Side-chain swaps in a minibinder against a YwqK family antitoxin

The target is a toxin-antitoxin system YwqK family antitoxin from Elusimicrobiota.

Target sequence: MVDIVRKTTSLNDPLHVGFVRTYYVDGKEVYSETLDKNLDIEKHSGTMPDGTVKEFFENGKLYFECEFKNGQRNGACKIYFDNGKVSIEKFYENGMLQGKARVFHPTGRLYKEFSYVDDIQDGKQVKYYPDGKVLETAEYKKGYLNGICKVYTPDGDLRSECTYKNDKIVGDKIIYHPNGTIALISPHKDGKPHGVTKKFSETGELIEEWFFEDGILTLKKVH

Starting binder sequence: MDESLSLVTVEVMGLDVFLDRDEGILWVKTEDGRQFSLEEGAARLDKDYKLVLSEENIEELKKKLKKIGFEEPEKFAEEVFKTDFSQ

Predicted structure:
Amino acid sequence: MVDIVRKTTSLNDPLHVGFVRTYYVDGKEVYSETLDKNLDIEKHSGTMPDGTVKEFFENGKLYFECEFKNGQRNGACKIYFDNGKVSIEKFYENGMLQGKARVFHPTGRLYKEFSYVDDIQDGKQVKYYPDGKVLETAEYKKGYLNGICKVYTPDGDLRSECTYKNDKIVGDKIIYHPNGTIALISPHKDGKPHGVTKKFSETGELIEEWFFEDGILTLKKVH
Amino acid sequence: MDESLSLVTVEVMGLDVFLDRDEGILWVKTEDGRQFSLEEGAARLDKDYKLVLSEENIEELKKKLKKIGFEEPEKFAEEVFKTDFSQ
Repeated sequence: MVDIVRKTTSLNDPLHVGFVRTYYVDGKEVYSETLDKNLDIEKHSGTMPDGTVKEFFENGKLYFECEFKNGQRNGACKIYFDNGKVSIEKFYENGMLQGKARVFHPTGRLYKEFSYVDDIQDGKQVKYYPDGKVLETAEYKKGYLNGICKVYTPDGDLRSECTYKNDKIVGDKIIYHPNGTIALISPHKDGKPHGVTKKFSETGELIEEWFFEDGILTLKKVH
Repeated sequence: MDESLSLVTVEVMGLDVFLDRDEGILWVKTEDGRQFSLEEGAARLDKDYKLVLSEENIEELKKKLKKIGFEEPEKFAEEVFKTDFSQ
């Protein structure tokens, strides 16, 4: 295993926004790449060695650590906050994201967790509040939202739910009052509000009806 | 209360924004993991849970957004000050 140091420099050229990443083994440059603003490689020189790549903040603390093989990310990759705690953890096989990816709060607690198959998001996504309670769950299939999505309050109560098919809401989107009763039911067609959205009081009384056609509010009745 | 209860997390223009209310530290992070923080004590919330920064730290925020390649630092500053941090 070879230790590789990476340094990233922003390009200071008014005609070209981008970055240069330079890779060193034993203090000697072995590989460099020029990246555009989206971190896509525009050109490179040298040969990327196999090993663990590290990059540091200006204060010397670890910023980035990633395993490389055959010029590609292959293994664990971690990005750190400037407080020394893990910010992002991802896993690669032959240059492609695979398995669980995790994003953390600066406190070190889990913030988001996703799953990948061959660079494509697939499986359950969960987001958390800073105290560890669930904020949101969603389901992905082949890169699209597909399945049940639920959002929770900071107290752990269900706030809303809906179902997606290929990134579009189908059926009813439901929003709940803090007491757990239905506050709003909003039918959707082709990802847009459609038909009659009903708003209820905390005691279950129908208080408003919102009429939608193709996502556009056409009439509002107040009771 | 432990450290996680003082942390507020919001999303602004596709960036994750973390605020430690006790130490006054603001972090900003892109989806691909580029990130920075402002100095300890730079950030706080007002009574309406809106972000408060000094003029010096507003300029530092914009400078660091440019450094990580974010194209709209002025718009981000406008939107982050409109964001409700009570979530």

None of these binders has been made or assayed, and all structures and binding outcomes are computed predictions.

1. The first candidate swaps binder Ser4 to Ala, and predicted affinity falls. Ser4 lies in a loop against target Pro130 and Asp131. Alanine removes its hydroxyl, but the candidate cannot be placed reliably on the target, so the cause of the loss is unclear. The starting design remains the parent sequence, the best so far and the basis for the next swap.

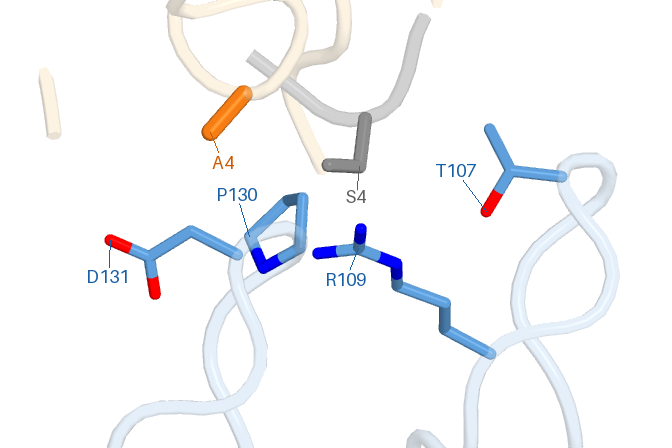
Ser4 to Ala, laid onto the parent's pose, with the old side chain gray, the new one orange and target Thr107, Arg109, Pro130 and Asp131 blue. Only one of the repeated predictions is pictured each time, with dashes for its possible hydrogen bonds; only those that persist from model to model count as bonds in the text.

2. Swapping binder Asp16 to Leu and Trp27 to Ile decreases predicted affinity. In the parent sequence, Asp16 on strand 2 hydrogen-bonds to target Tyr111 and forms a salt bridge with Lys112. Trp27 on strand 3 rests against target Phe81 and Pro106 and hydrogen-bonds to Asp82. Aliphatic side chains cannot supply these polar links, a plausible cost, but the new binding geometry is uncertain and neither swap can be blamed alone. Both are dropped.

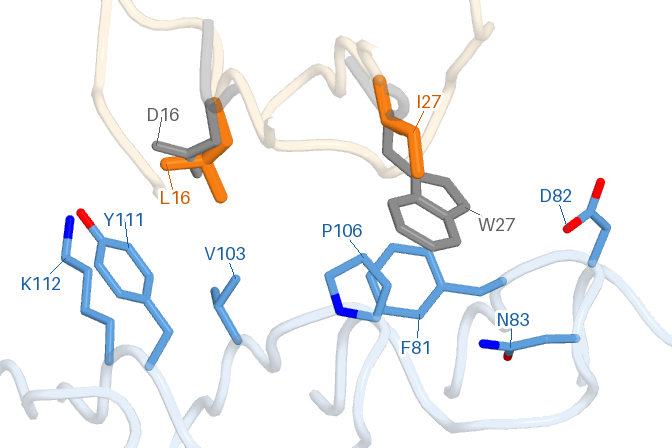
Trp27 to Ile and Asp16 to Leu, with target Phe81, Asp82, Pro106, Tyr111 and Lys112.

3. Binder Ser4 to Tyr comes out behind in the prediction. An aromatic ring replaces the small loop residue beside target Pro130 and Asp131, and no dependable complex emerges. Since alanine also loses, bulk alone seems an insufficient explanation. Serine stays.

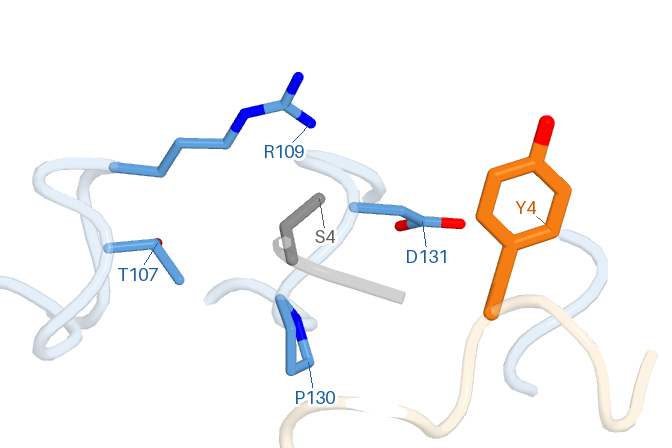
Ser4 to Tyr, laid onto the parent's pose, near target Thr107, Arg109, Pro130 and Asp131.

4. With binder Lys29 to Thr, predicted affinity rises sharply. The lysine on strand 3 hydrogen-bonds to target Ser87 and lies against Ile88, whereas threonine only grazes Phe81 and Ser87. Binder Gln35 also loses its hydrogen bond to target Ser87, so added contact does not explain the gain. One inference is that a charged amine is costly to shield from water in this largely nonpolar patch. This candidate becomes the parent sequence.

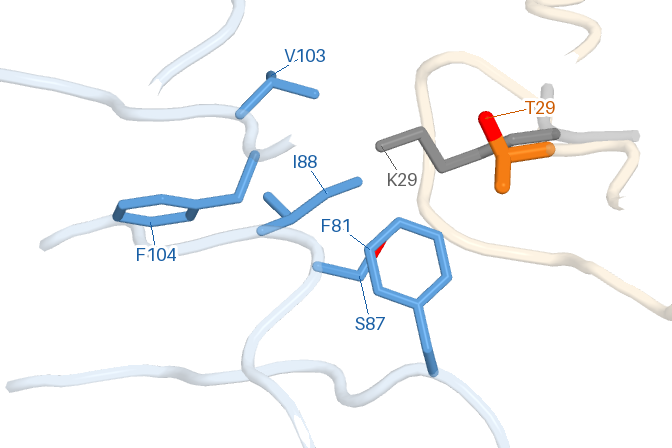
Lys29 to Thr, with target Phe81, Ser87, Ile88, Val103 and Phe104.

5. Swapping binder Glu71 to Leu leaves predicted affinity about level. The loop glutamate makes only glancing contact with target Val17 and Lys37, while leucine settles against Val17. The nonpolar pairing is chemically reasonable but brings no clear benefit by itself, and it is not adopted here.

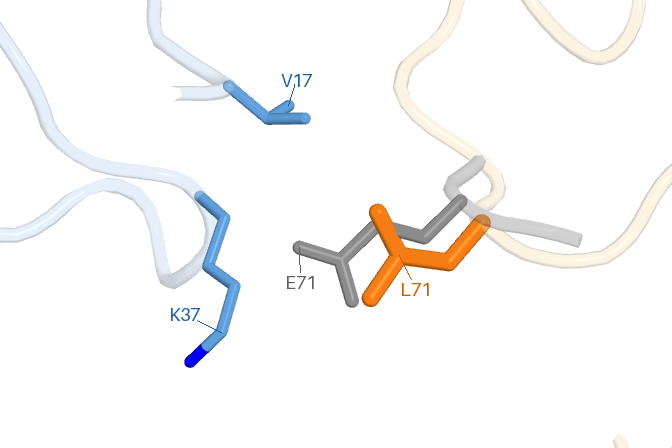
Glu71 to Leu beside target Val17 and Lys37.

6. This candidate combines binder Ser4 to Trp with Glu71 to Lys, and the modelled interface deteriorates greatly. Tryptophan may crowd target Pro130, which the serine touches, and lysine may be repelled by target Lys37, near the original glutamate. Without a trustworthy model of the complex, both ideas remain conjecture and the effects cannot be separated. Neither swap is kept.

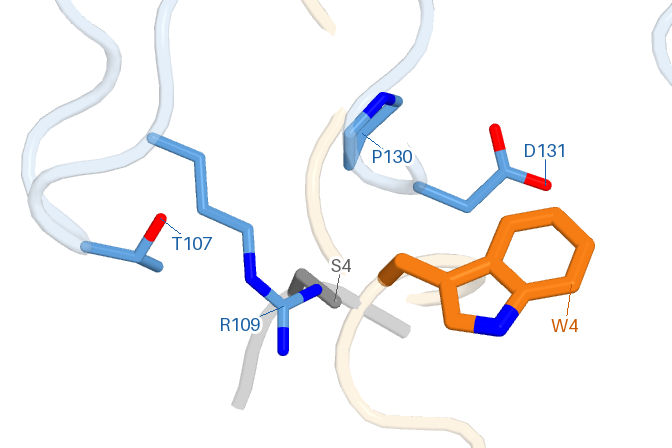
Ser4 to Trp, with target Thr107, Arg109, Pro130 and Asp131.

7. Binder Asp32 to Tyr together with Ile68 to Pro comes out far behind in the prediction. In the parent sequence, loop residue Asp32 leans on target Leu39, and Ile68 in helix 1 brushes target Phe19. Proline lacks a backbone amide hydrogen and could disturb the helix, while tyrosine may fit poorly beside Leu39. The candidate has no reliable placement to support either reading, and it is set aside.

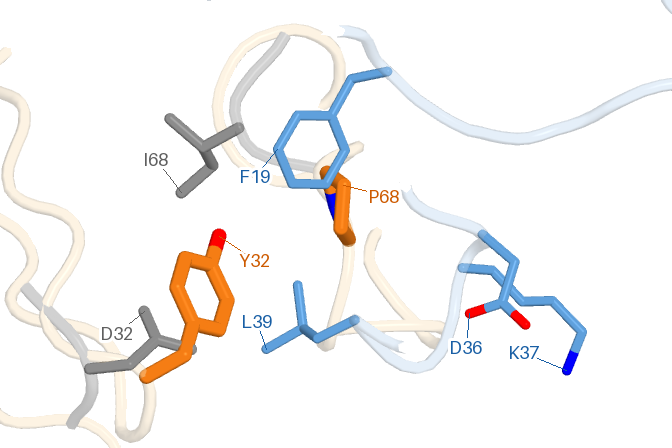
Asp32 to Tyr and Ile68 to Pro, with target Phe19, Asp36, Lys37 and Leu39.

8. When binder Arg21 to Lys accompanies Glu71 to Leu, predicted affinity increases. Leu71 now rests against both target Val17 and Lys37, which the glutamate only skims, and their hydrocarbon portions plausibly suit it. Loop position 21 has no persistent target contact with either side chain. Because Leu71 alone changes little, Lys21 appears to contribute, alone or in combination, in a way its contacts do not reveal. Both swaps enter the parent sequence.

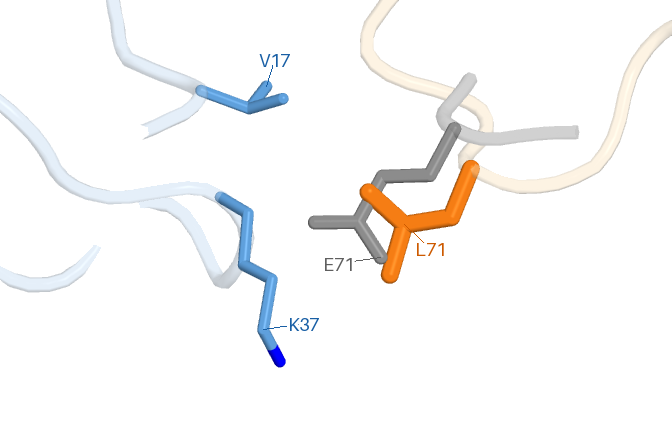
Glu71 to Leu, shown with target Val17 and Lys37.

9. Binder Thr29 to Met makes little difference to predicted affinity. Methionine reaches from strand 3 to cover target Phe81, Ser87 and Ile88, and binder Gln35 regains its hydrogen bond to Ser87. These fuller contacts bring no clear advantage, which suggests that the drawback of lysine here is its charge more than its length. Thr29 is retained.

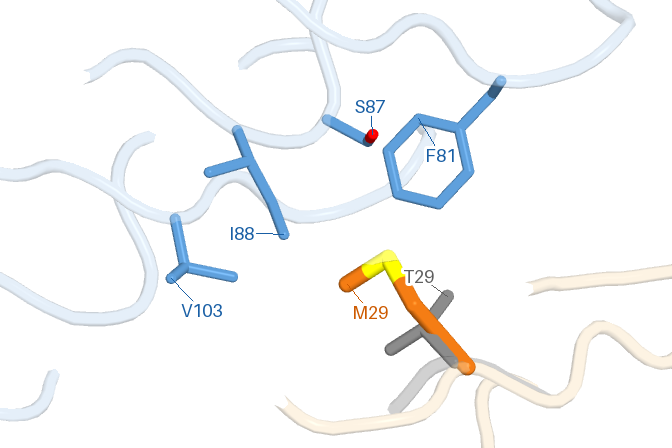
Thr29 to Met among target Phe81, Ser87, Ile88 and Val103.

10. Pairing binder Ser4 to Ala with Thr29 to Met gives a prediction about even with the parent sequence. Met29 makes the same contacts as before, again with the Gln35 hydrogen bond restored. Ala4 lies against target Asp131, whereas serine now only grazes Pro130. The penalty seen for alanine in the starting design is not evident, so it seems to depend on the surrounding sequence. Neither swap is carried forward.

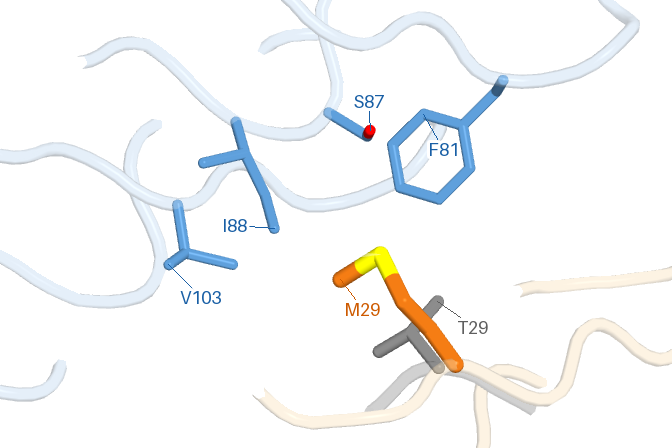
Thr29 to Met in the paired candidate, with target Phe81, Ser87, Ile88 and Val103.

11. With binder Tyr49 to Asn, predicted affinity is essentially unchanged. Neither residue at this strand 6 position keeps contact with the target, consistent with the ring being dispensable for modelled binding. The parent sequence keeps Tyr49.

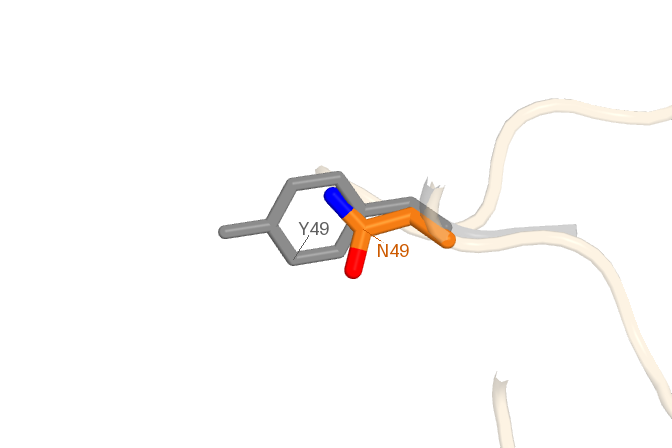
Tyr49 to Asn, with no target residue near enough to draw.

12. The next candidate carries binder Arg44 to Tyr and Tyr49 to Asn, and predicted affinity falls. These positions, on strands 5 and 6, have no lasting target contact before or after, so the interface offers no explanation. Since Asn49 alone is tolerated, the loss probably involves Tyr44, by itself or with Asn49, perhaps through the binder's own fold. Both swaps are discarded.

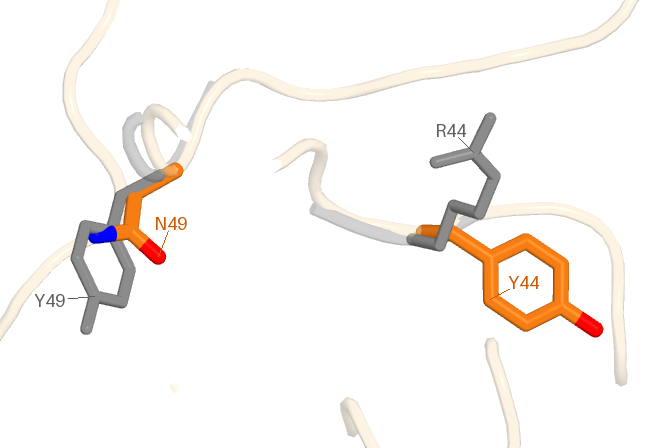
Arg44 to Tyr and Tyr49 to Asn, with no target residue within drawing range.

13. Swapping binder Phe18 to Tyr and Gly69 to Asn decreases predicted affinity steeply. Phe18 on strand 2 nestles among target Phe81, His105, Pro106 and Tyr111, where an added hydroxyl might lack room or a partner. Gly69, lightly touching target Val17 and Phe19, may permit a loop shape that asparagine adopts less easily. The candidate's position on the target is unresolved, as is each swap's share of the loss, and the parent sequence stands.

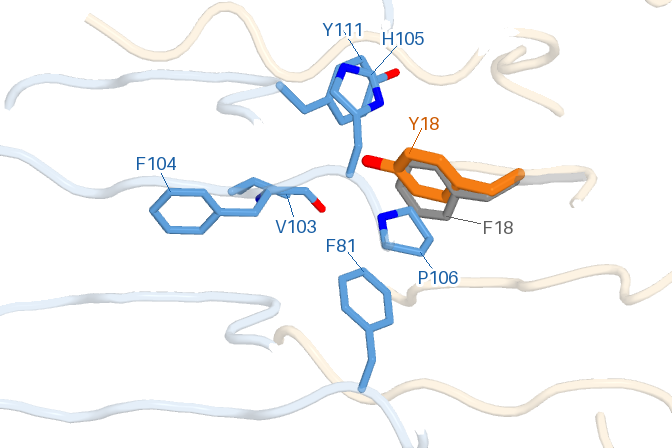
Phe18 to Tyr, laid onto the parent's pose, with target Phe81, His105, Pro106 and Tyr111.

14. Binder Asp16 to Gln makes the modelled interface deteriorate greatly. Glutamine preserves both the hydrogen bond and the packing with target Tyr111, but as a neutral amide it loses the salt bridge to Lys112. This single swap points to the negative charge as the important feature, although the extra length may also matter. Asp16 stays.

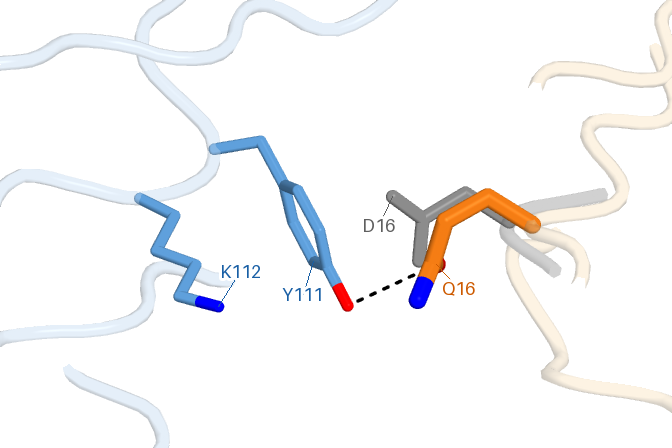
Asp16 to Gln beside target Tyr111 and Lys112.

15. Binder Leu7 to Val combined with Thr29 to His comes out behind in the prediction. Leu7 on strand 1 spans target His105, Pro106, Thr107 and Pro130, while the shorter valine retains only Thr107. His29 gains a hydrogen bond to target Ser87 and contact with Ile88, and binder Ser4 gains a hydrogen bond to the Pro130 backbone. Lost packing may outweigh these additions, but histidine could carry its own cost, and neither swap is tested alone. Both are dropped.

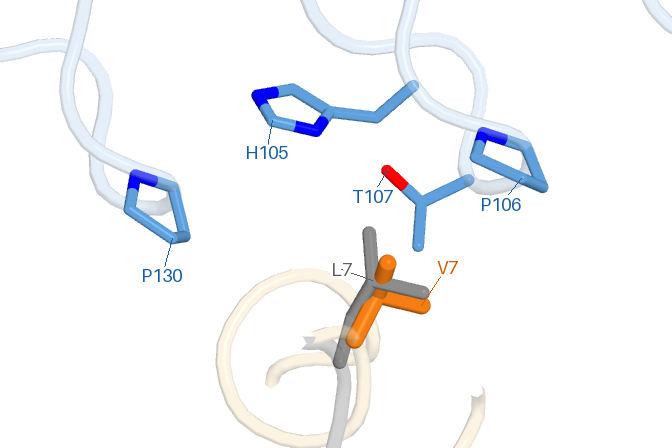
Leu7 to Val, with target His105, Pro106, Thr107 and Pro130.

The best design overall is candidate 8, which carries Arg21 to Lys, Lys29 to Thr and Glu71 to Leu. It comes out far ahead of the start in the prediction, and its interface is modelled with confidence.

Final binder sequence: MDESLSLVTVEVMGLDVFLDKDEGILWVTTEDGRQFSLEEGAARLDKDYKLVLSEENIEELKKKLKKIGFLEPEKFAEEVFKTDFSQ

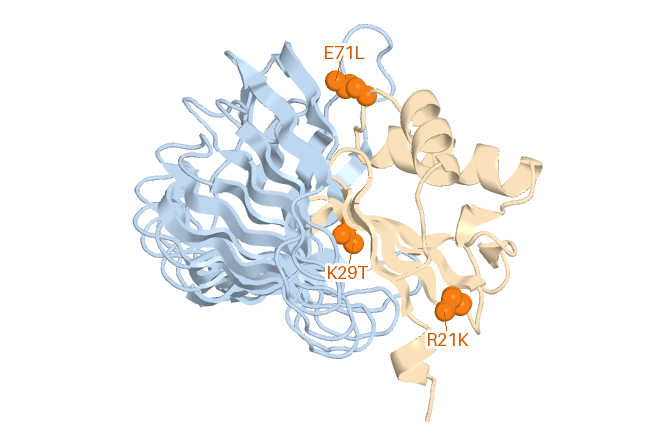
The whole final complex, with the target pale blue, the binder pale orange and the changed side chains Lys21, Thr29 and Leu71 as orange spheres.

The predictions favor a binder whose strands cover target Phe81, His105, Pro106 and Tyr111 with large nonpolar side chains, here Leu7, Phe18 and Trp27. Polar links surround this patch. The best supported is the salt bridge from binder Asp16 to target Lys112, while binder Glu11 and Lys67 pair with target Lys127 and Glu58. Hydrogen bonds join binder Thr9 to target His105, binder Trp27 and Ser37 to target Asp82, and binder Gly33, Arg34 and Gln35 to target Tyr63, Lys37 and Tyr80, though most of these links are not probed by a swap.

At binder position 29, the predictions favor uncharged threonine or methionine over lysine, with no clear reward for extra contact. Leu71 beside target Val17 is favored in the company of Lys21. They disfavor neutralizing Asp16 or placing an aromatic residue at position 4. On the weaker evidence of paired swaps, they also argue against shortening Leu7, adding a hydroxyl to Phe18, putting proline in helix 1 or replacing Arg44 with tyrosine.